# Fitting a nanobody to a helical, charge-dotted target, one swap at a time

The target is a lysozyme inhibitor LprI-like N-terminal domain-containing protein from the bacterium *Acetobacter okinawensis*, possibly just one domain of it. The binder is a nanobody, a single antibody domain that grips mostly through three loops, CDR1, CDR2 and CDR3. Structures and outcomes here are all computed, not measured, so every statement about binding is a prediction.

Target sequence: MSTGDAAQGVNYAMIACMTHEDTQQDKQLNQAYKATMSRLGPAQKTALRESERAWIKNRSAPCDKKLAGEDGQMAQVDAAGCHLDETINRIIFIENYK

Starting binder: QVQLQESGGGLVQAGGSLRLSCAASGSDFSIFSMDWDRQAPGKQRELVATIVLSYLINYADSVKGRFTISRDNAKNTVYLQMNSLKPEDTAVYYCNARVYQLGEGLVHYWGQGTQVTVSS

Folding the sequences together gives this model.
Amino acid sequence: MSTGDAAQGVNYAMIACMTHEDTQQDKQLNQAYKATMSRLGPAQKTALRESERAWIKNRSAPCDKKLAGEDGQMAQVDAAGCHLDETINRIIFIENYK
Amino acid sequence: QVQLQESGGGLVQAGGSLRLSCAASGSDFSIFSMDWDRQAPGKQRELVATIVLSYLINYADSVKGRFTISRDNAKNTVYLQMNSLKPEDTAVYYCNARVYQLGEGLVHYWGQGTQVTVSS
Repeated sequence: MSTGDAAQGVNYAMIACMTHEDTQQDKQLNQAYKATMSRLGPAQKTALRESERAWIKNRSAPCDKKLAGEDGQMAQVDAAGCHLDETINRIIFIENYK
Repeated sequence: QVQLQESGGGLVQAGGSLRLSCAASGSDFSIFSMDWDRQAPGKQRELVATIVLSYLINYADSVKGRFTISRDNAKNTVYLQMNSLKPEDTAVYYCNARVYQLGEGLVHYWGQGTQVTVSS
């Protein structure tokens, strides 16, 4: 059973902030990808591209367990934090790709 | 190429309910974030509800507690359940998708819109 929305005003503001941050992290992710791609040779470009395609497809899976068996906005906040952390970790991976 | 098709709009009395649907085609829906926007005559387009990827959900203050967004990835469809409708909810409702595409960044696709009219 989901929690009542009227009692969760703070959580709505937090979710909105996290939604905005998610968009900014996607921008940084693409910037890192383009910058790294510009310094790689052809074989490395192909490998990174395929790695990023696979990562995008499975991006949500590590964090979906935060929602399993739970309802309400706090589970969403936890999942959003997990998604943001996974994106940040991926940015670092891309930036250090050799 | 992604194409979006809205449905479920119409005329309804104040206090009534409608359920909007937005069917997506042409790509893997599971990697999309989905929004419902609306635009009333003479007003700016405003975000009504969003579902980011898995289940991060947000609403405009004016619809909280009355509208519910949901998605069915198996059917490539996002829904907007609208309850306790008010004349102020009268607008064209647009579905749009946001997706991260390698090299291009965040890309938006928009539907054509469906009219919702709430009479007093």

Residues are numbered sequentially along each chain shown.

In the starting model, the binder lies across target helices. From CDR3, Y100 packs on target D26, L29, N30 and I56 and hydrogen-bonds to N30, while L102 packs on Y33, R49, E52 and I56. G103 adds a backbone hydrogen bond to N30. CDR2 covers another stretch: L56 packs on target I15, T19 and A80, Y55 packs on L67, S54 hydrogen-bonds to D64, and I57 uses its backbone to bond Q76. CDR1 contributes I31, which packs on target I56. The surface mixes greasy spots with charged and polar ones, so each swap raises the same question: does the new side chain suit its neighbors?

Each trial starts from the parent sequence, the best design so far.

## L53→Y/Y55→K/L56→W

Trial 1 changes three CDR2 residues. In the parent sequence, L53 only grazes target S60, Y55 packs on L67, and L56 packs on I15, T19 and A80.

Let's talk about L53→Y/Y55→K/L56→W. It is predicted to hurt binding to the target, so the parent sequence stays. The model finds no reliable placement for the variant, leaving no new contacts to read. One plausible factor is that lysine's charge suits greasy L67 poorly, but the three swaps can't be separated.

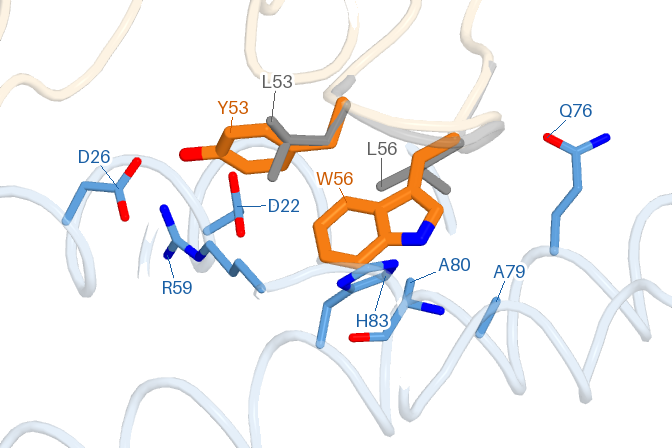
L53→Y and L56→W laid onto the earlier design's pose, with old side chains in gray, new ones in orange and target residues D22, D26, R59, Q76, A79, A80 and H83 in blue. These views use one predicted model apiece and draw its polar contacts as dashes; some don't hold up in repeat predictions, and the text doesn't count them.

## Y100→S

Trial 2 replaces the CDR3 tyrosine that packs on target D26, L29, N30 and I56 and hydrogen-bonds to N30. Serine is polar too, but far smaller and not aromatic.

Swapped into the parent sequence, the Y100→S change is predicted to impair binding badly. It is not carried forward. The variant has no dependable modelled pose. The likely reason is size: serine can't cover the surface that the tyrosine ring covers.

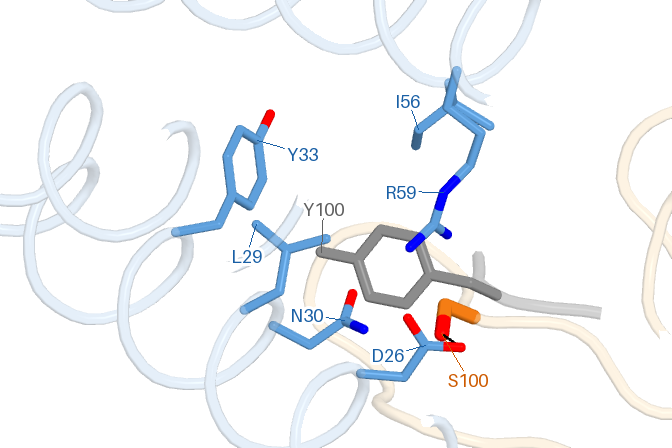
Y100→S beside target residues D26, L29, N30, Y33, I56 and R59.

## V52→S

Trial 3 turns to CDR2, where V52 makes only marginal contact with target T19 and D22. Serine is similar in size but polar.

The binder with V52→S is predicted to underperform the parent sequence, which therefore stays. With no trustworthy placement for the variant, the contacts can't fully explain the loss. Lower greasiness at this position may be part of it.

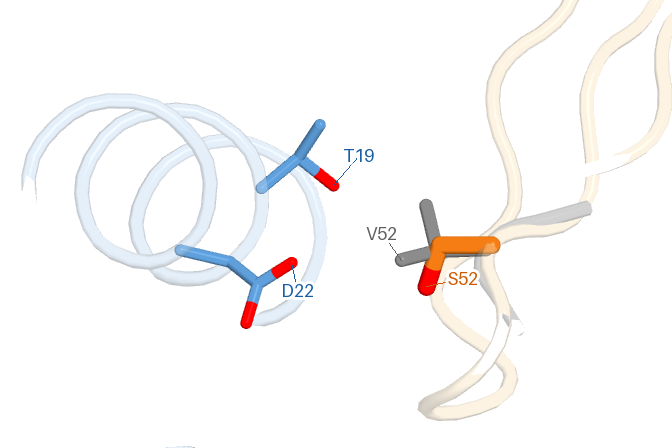
V52→S beside target residues T19 and D22.

## G103→V

In trial 4 the swap is at G103 in CDR3, whose backbone hydrogen-bonds to target N30. Valine brings a branched side chain where glycine has none.

The G103→V variant probably binds less strongly, by the model's estimate, and it is dropped. Its pose is not resolved with any confidence. The added bulk may disturb a spot where the backbone itself sits close to the target.

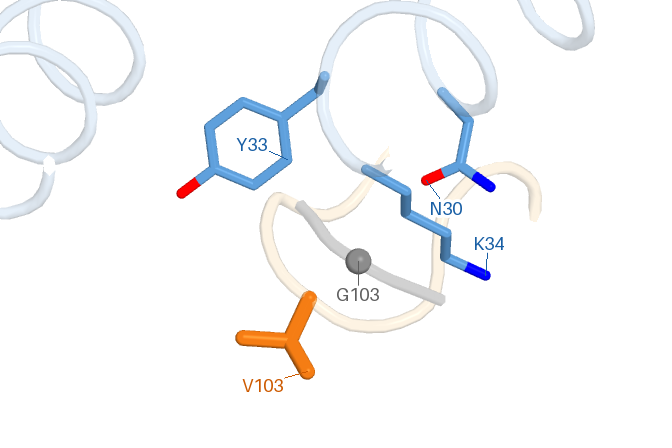
G103→V beside target residues N30, Y33 and K34.

## L56→E/Y100→S/E104→Y

Trial 5 combines one CDR2 swap with two in CDR3. L56 packs on target I15, T19 and A80; Y100 packs on D26, L29, N30 and I56 and hydrogen-bonds to N30; E104 comes only marginally near N30.

Let's talk about L56→E/Y100→S/E104→Y. It is predicted to hurt binding to the target, and by a large margin, so the parent sequence is unchanged. No clear pose emerges. Y100→S also does great damage alone, so it probably contributes here, though the shares of the other two swaps remain unknown.

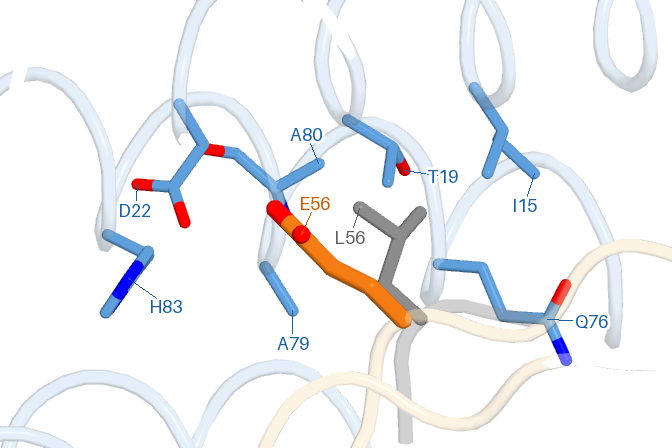
L56→E beside target residues I15, T19, D22, Q76, A79, A80 and H83.

## V52→I/L56→D/Y100→W

Trial 6 revisits three positions. V52 grazes target T19 and D22, L56 packs on I15, T19 and A80, and Y100 has its packing on D26, L29, N30 and I56 plus the hydrogen bond to N30. Isoleucine is a slightly larger greasy residue, aspartate puts a charge in place of leucine, and tryptophan keeps an aromatic ring but adds bulk.

Swapped into the parent sequence, the V52→I/L56→D/Y100→W change is predicted to impair binding severely. None of it is kept. Again the model gives no firm placement. A charged aspartate among greasy I15 and A80 is a reasonable suspect, but the trial doesn't isolate it from the tryptophan.

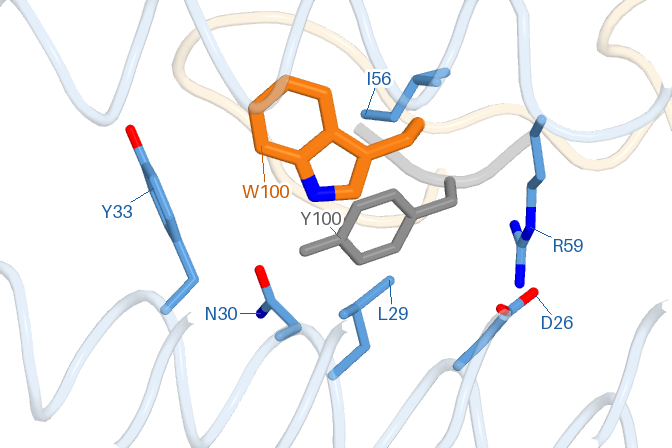
Y100→W laid onto the earlier design's pose, beside target residues D26, L29, N30, Y33, I56 and R59.

## S30→R/V52→I/Y100→H

Trial 7 brings isoleucine back at position 52, with two different partners. S30, in CDR1, has no steady contact with the target. V52 only grazes T19 and D22, and Y100 packs on D26, L29, N30 and I56 while hydrogen-bonding to N30.

The binder with S30→R/V52→I/Y100→H is predicted to outbind the parent sequence. All three swaps carry forward. H100 keeps the packing on all four target residues, and its hydrogen bond now goes to D26. I52 packs on T19, while R30 only brushes K57. Elsewhere, G105 gains a backbone hydrogen bond to N30 and L106 packs on D26, though S54 loses its bond to D64. Histidine may suit this spot because it pairs an aromatic ring with a polar edge near an acidic residue, but the gain belongs to the trio.

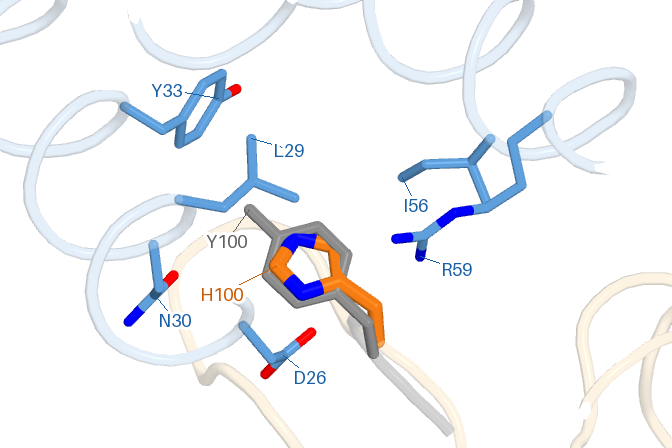
Y100→H beside target residues D26, L29, N30, Y33, I56 and R59.

## R30→S

Trial 8 restores serine at position 30 in the new parent sequence, where R30 makes only a slight contact with target K57.

The R30→S variant probably binds as strongly, according to the prediction, so the parent sequence keeps R30. Serine again has no steady contact. Arginine and lysine are both positively charged, so losing a marginal contact between them would be expected to cost little.

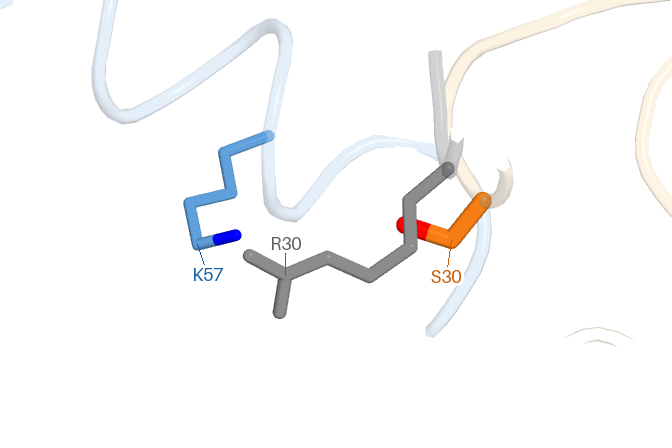
R30→S beside target residue K57.

## I31→F

Trial 9 swaps I31 in CDR1, which packs on target I56 and K57, for a larger, aromatic residue.

Let's talk about I31→F. It is predicted to hurt binding to the target, and heavily; the parent sequence stays. F31 has no steady contact at all. Its neighbors pick up some: R30 packs on I56 and hydrogen-bonds to S60, and F32 packs on D22. These don't make up for the loss, perhaps because the bulkier ring doesn't fit where isoleucine did.

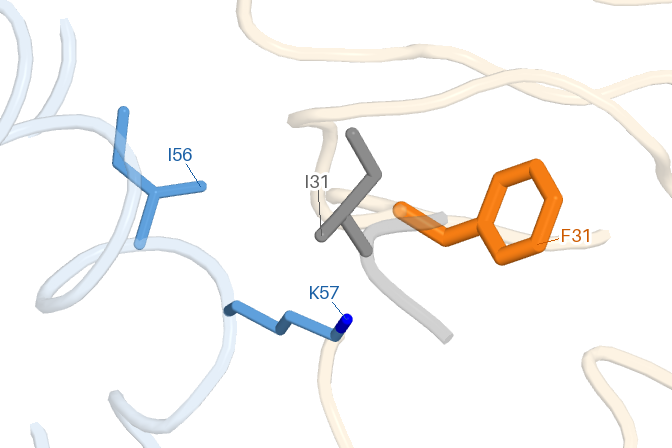
I31→F beside target residues I56 and K57.

## R30→S/N58→K/R98→K

Trial 10 includes the serine swap again, now with two lysines. R30 barely meets target K57, N58 in CDR2 packs on and hydrogen-bonds to Y12, and R98 in CDR3 has no steady contact.

Swapped into the parent sequence, the R30→S/N58→K/R98→K change is predicted to boost binding to the target. All three swaps are kept. Surprisingly, K58 loses the contacts with Y12, and K98 touches nothing steadily. S30 sits loosely near I56 and R59, and H100 no longer packs on N30. The gains lie in CDR1, where D28 packs on target R53 and forms a salt bridge with it, and F32 packs on D22. That pairing of opposite charges may help. R30→S alone made no difference, so the benefit likely depends on the lysines or the combination, but the contacts don't show how.

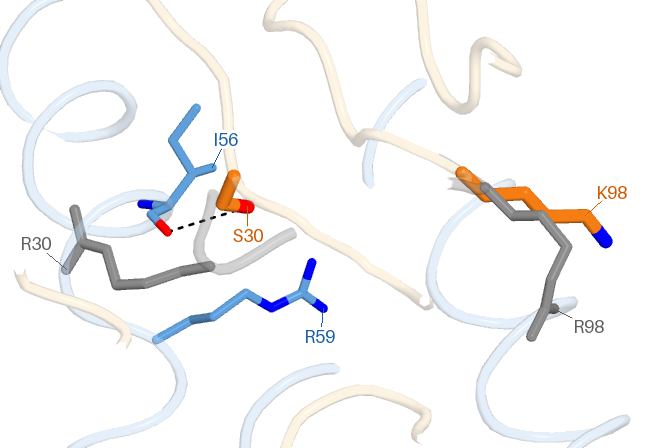
R30→S and R98→K, with the old binder laid onto the new pose, beside target residues I56 and R59.

## D28→F

Trial 11 tests that CDR1 aspartate, which packs on target R53 and forms the salt bridge. Phenylalanine is larger and uncharged.

The binder with D28→F is predicted to underperform the parent sequence, so D28 stays. F28 still packs on R53, but the salt bridge is gone. G103 gains a backbone hydrogen bond to K34, while packing is lost from F32 to D22, H100 to L29 and L106 to D26. The simplest inference is that R53 prefers a negative charge to a greasy ring.

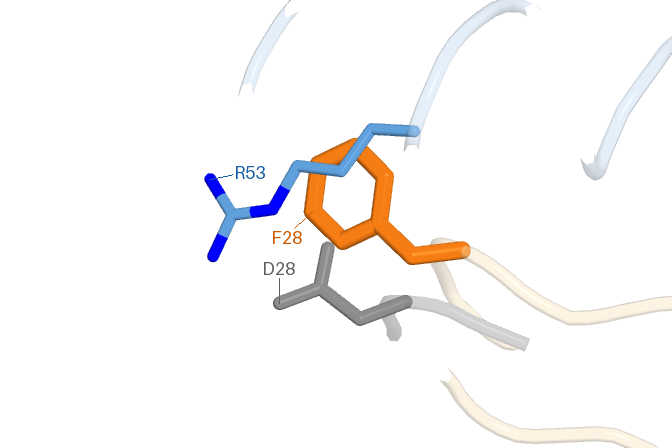
D28→F beside target residue R53.

## F32→W

Trial 12 moves to F32 in CDR1, which packs on target D22, T23 and D26. Tryptophan is a still larger aromatic.

The F32→W variant probably binds much less strongly, the model suggests, and it is set aside. The variant never settles into a convincing pose. Extra aromatic bulk may be a poor match for this polar, acidic patch.

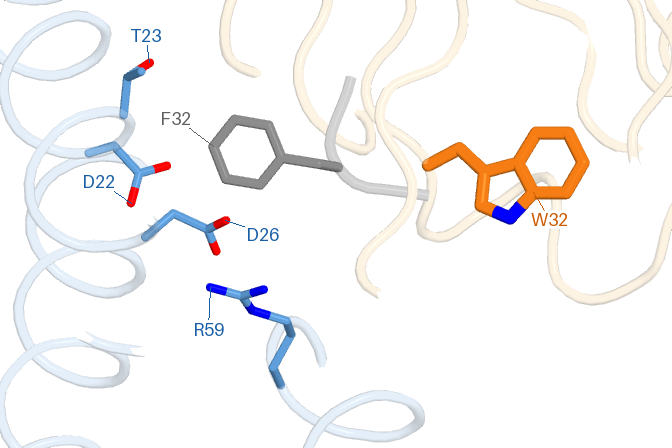
F32→W beside target residues D22, T23, D26 and R59.

## F32→P

Trial 13 puts proline at the same position, replacing the packing on target D22, T23 and D26 with a small, rigid residue.

Let's talk about F32→P. It is predicted to hurt binding to the target, and the parent sequence keeps F32. P32 makes no steady contact, though L53 now packs on T19. Proline offers little to polar neighbors, which probably explains part of the loss.

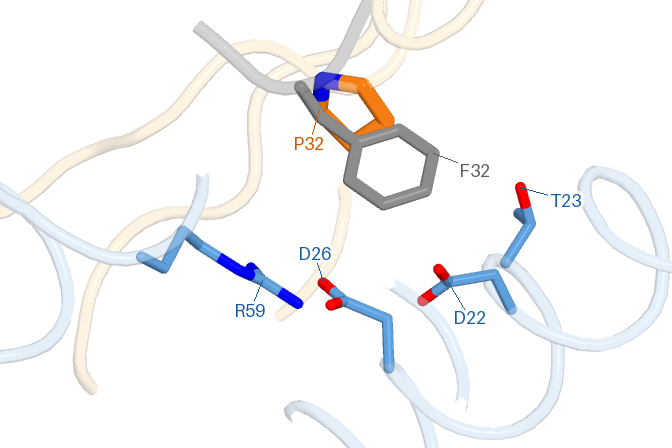
F32→P beside target residues D22, T23, D26 and R59.

## F32→M/I52→T/L102→T

Trial 14 changes all three loops. F32 packs on target D22, T23 and D26, I52 packs on T19, and L102 packs on Y33 and I56. Methionine is flexible and greasy; the two threonines are smaller or more polar than what they replace.

Swapped into the parent sequence, the F32→M/I52→T/L102→T change is predicted to impair binding strongly. Nothing is carried forward. The modelled pose is too uncertain to read. Weaker greasy packing by T102 against Y33 and I56 could contribute, but no single swap can be blamed.

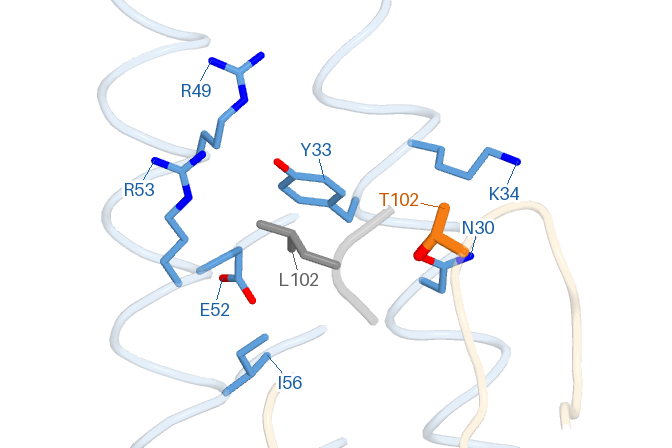
L102→T laid onto the earlier design's pose, beside target residues N30, Y33, K34, R49, E52, R53 and I56.

## F32→N

Trial 15 returns to F32 alone and its packing on target D22, T23 and D26. Asparagine is smaller and polar.

The binder with F32→N is predicted to outbind the parent sequence, and the swap is kept. N32 trades the packing for a hydrogen bond to T23. Nearby, S30 hydrogen-bonds to R59, L53 packs on T19 and L106 packs on K27. A polar side chain probably suits this polar patch better than the greasy residues tried here.

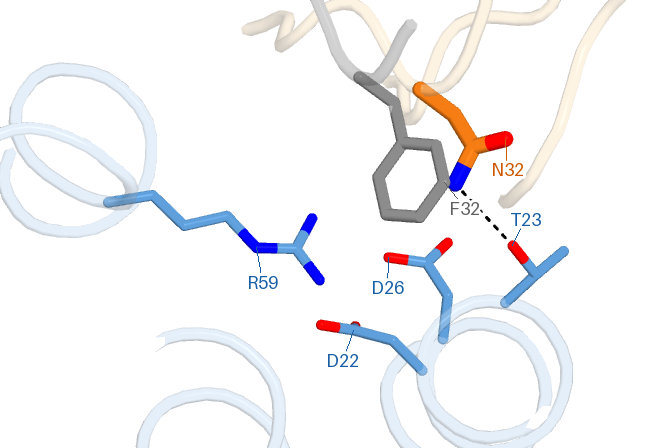
F32→N beside target residues D22, T23, D26 and R59.

## L106→T

Trial 16 changes L106 in CDR3, which packs on target D26 and K27, to the smaller, more polar threonine.

The L106→T variant probably binds as strongly, by prediction, so the parent sequence keeps L106. T106 only skims D26. N32 shifts its hydrogen bond from T23 to D26, and H100 packs on N30 again, but Y55 loses its hydrogen bond to D64 and L56 its packing on I15. These gains and losses may roughly cancel.

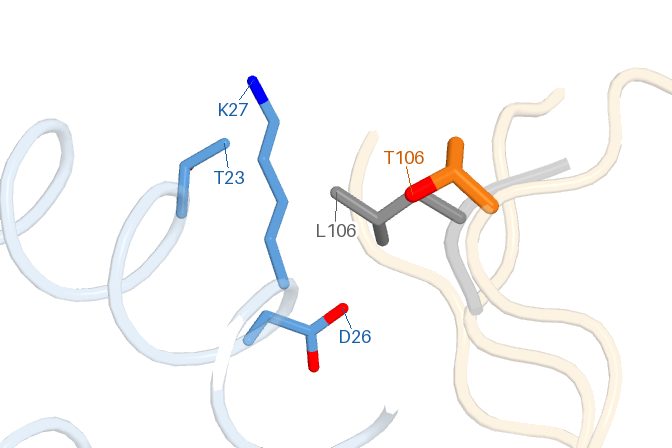
L106→T beside target residues T23, D26 and K27.

## The final design

The best design is the one from trial 15. Relative to the start it carries F32→N, V52→I, N58→K, R98→K and Y100→H, with serine back at position 30. It is predicted to bind far better than the starting design, and its modelled interface is confident.

Final binder: QVQLQESGGGLVQAGGSLRLSCAASGSDFSINSMDWDRQAPGKQRELVATIILSYLIKYADSVKGRFTISRDNAKNTVYLQMNSLKPEDTAVYYCNAKVHQLGEGLVHYWGQGTQVTVSS

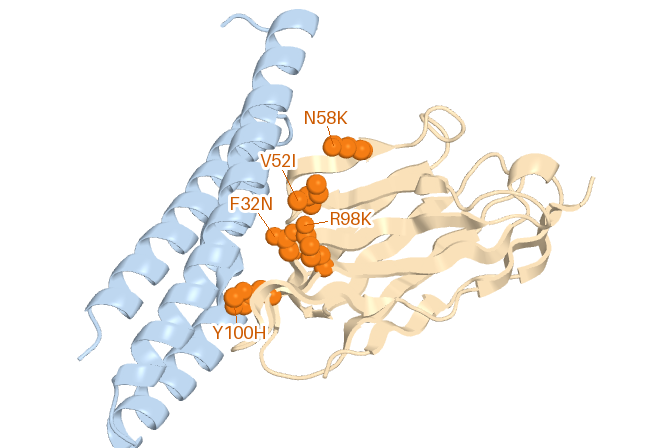
The whole final complex, with the target in pale blue, the binder in pale orange and the side chains that differ from the start as orange spheres.

## What this target wants from a binder

The predictions favor a binder that matches its chemistry to each patch. In CDR1, they favor a negative charge at position 28, facing target R53, and a small polar residue at 32, near D22, T23 and D26. Tryptophan and proline both fare worse at 32. Isoleucine at 31 is worth keeping over phenylalanine, while position 30 tolerates serine or arginine.

In CDR2, the final model has L53, Y55 and L56 covering target residues that include Y12, I15, T19, L67 and A80, with Y55 also hydrogen-bonding to D64. Charged swaps at 56 appear only in losing combinations, so avoiding them is sensible but not proven. At 52, serine does worse than valine; isoleucine appears in both a winning and a losing combination.

In CDR3, position 100 needs more than serine can give. Histidine, which packs on D26, L29 and I56 and hydrogen-bonds to D26, is the favored choice, though its benefit was never isolated. Glycine at 103 is better left alone, and leucine at 102 packs well on Y33 and I56, although its replacement was tested only in company. Position 106 is more forgiving. The lysines at 58 and 98 come with a predicted gain but no steady contacts, so they are the part of this design to copy with the most caution.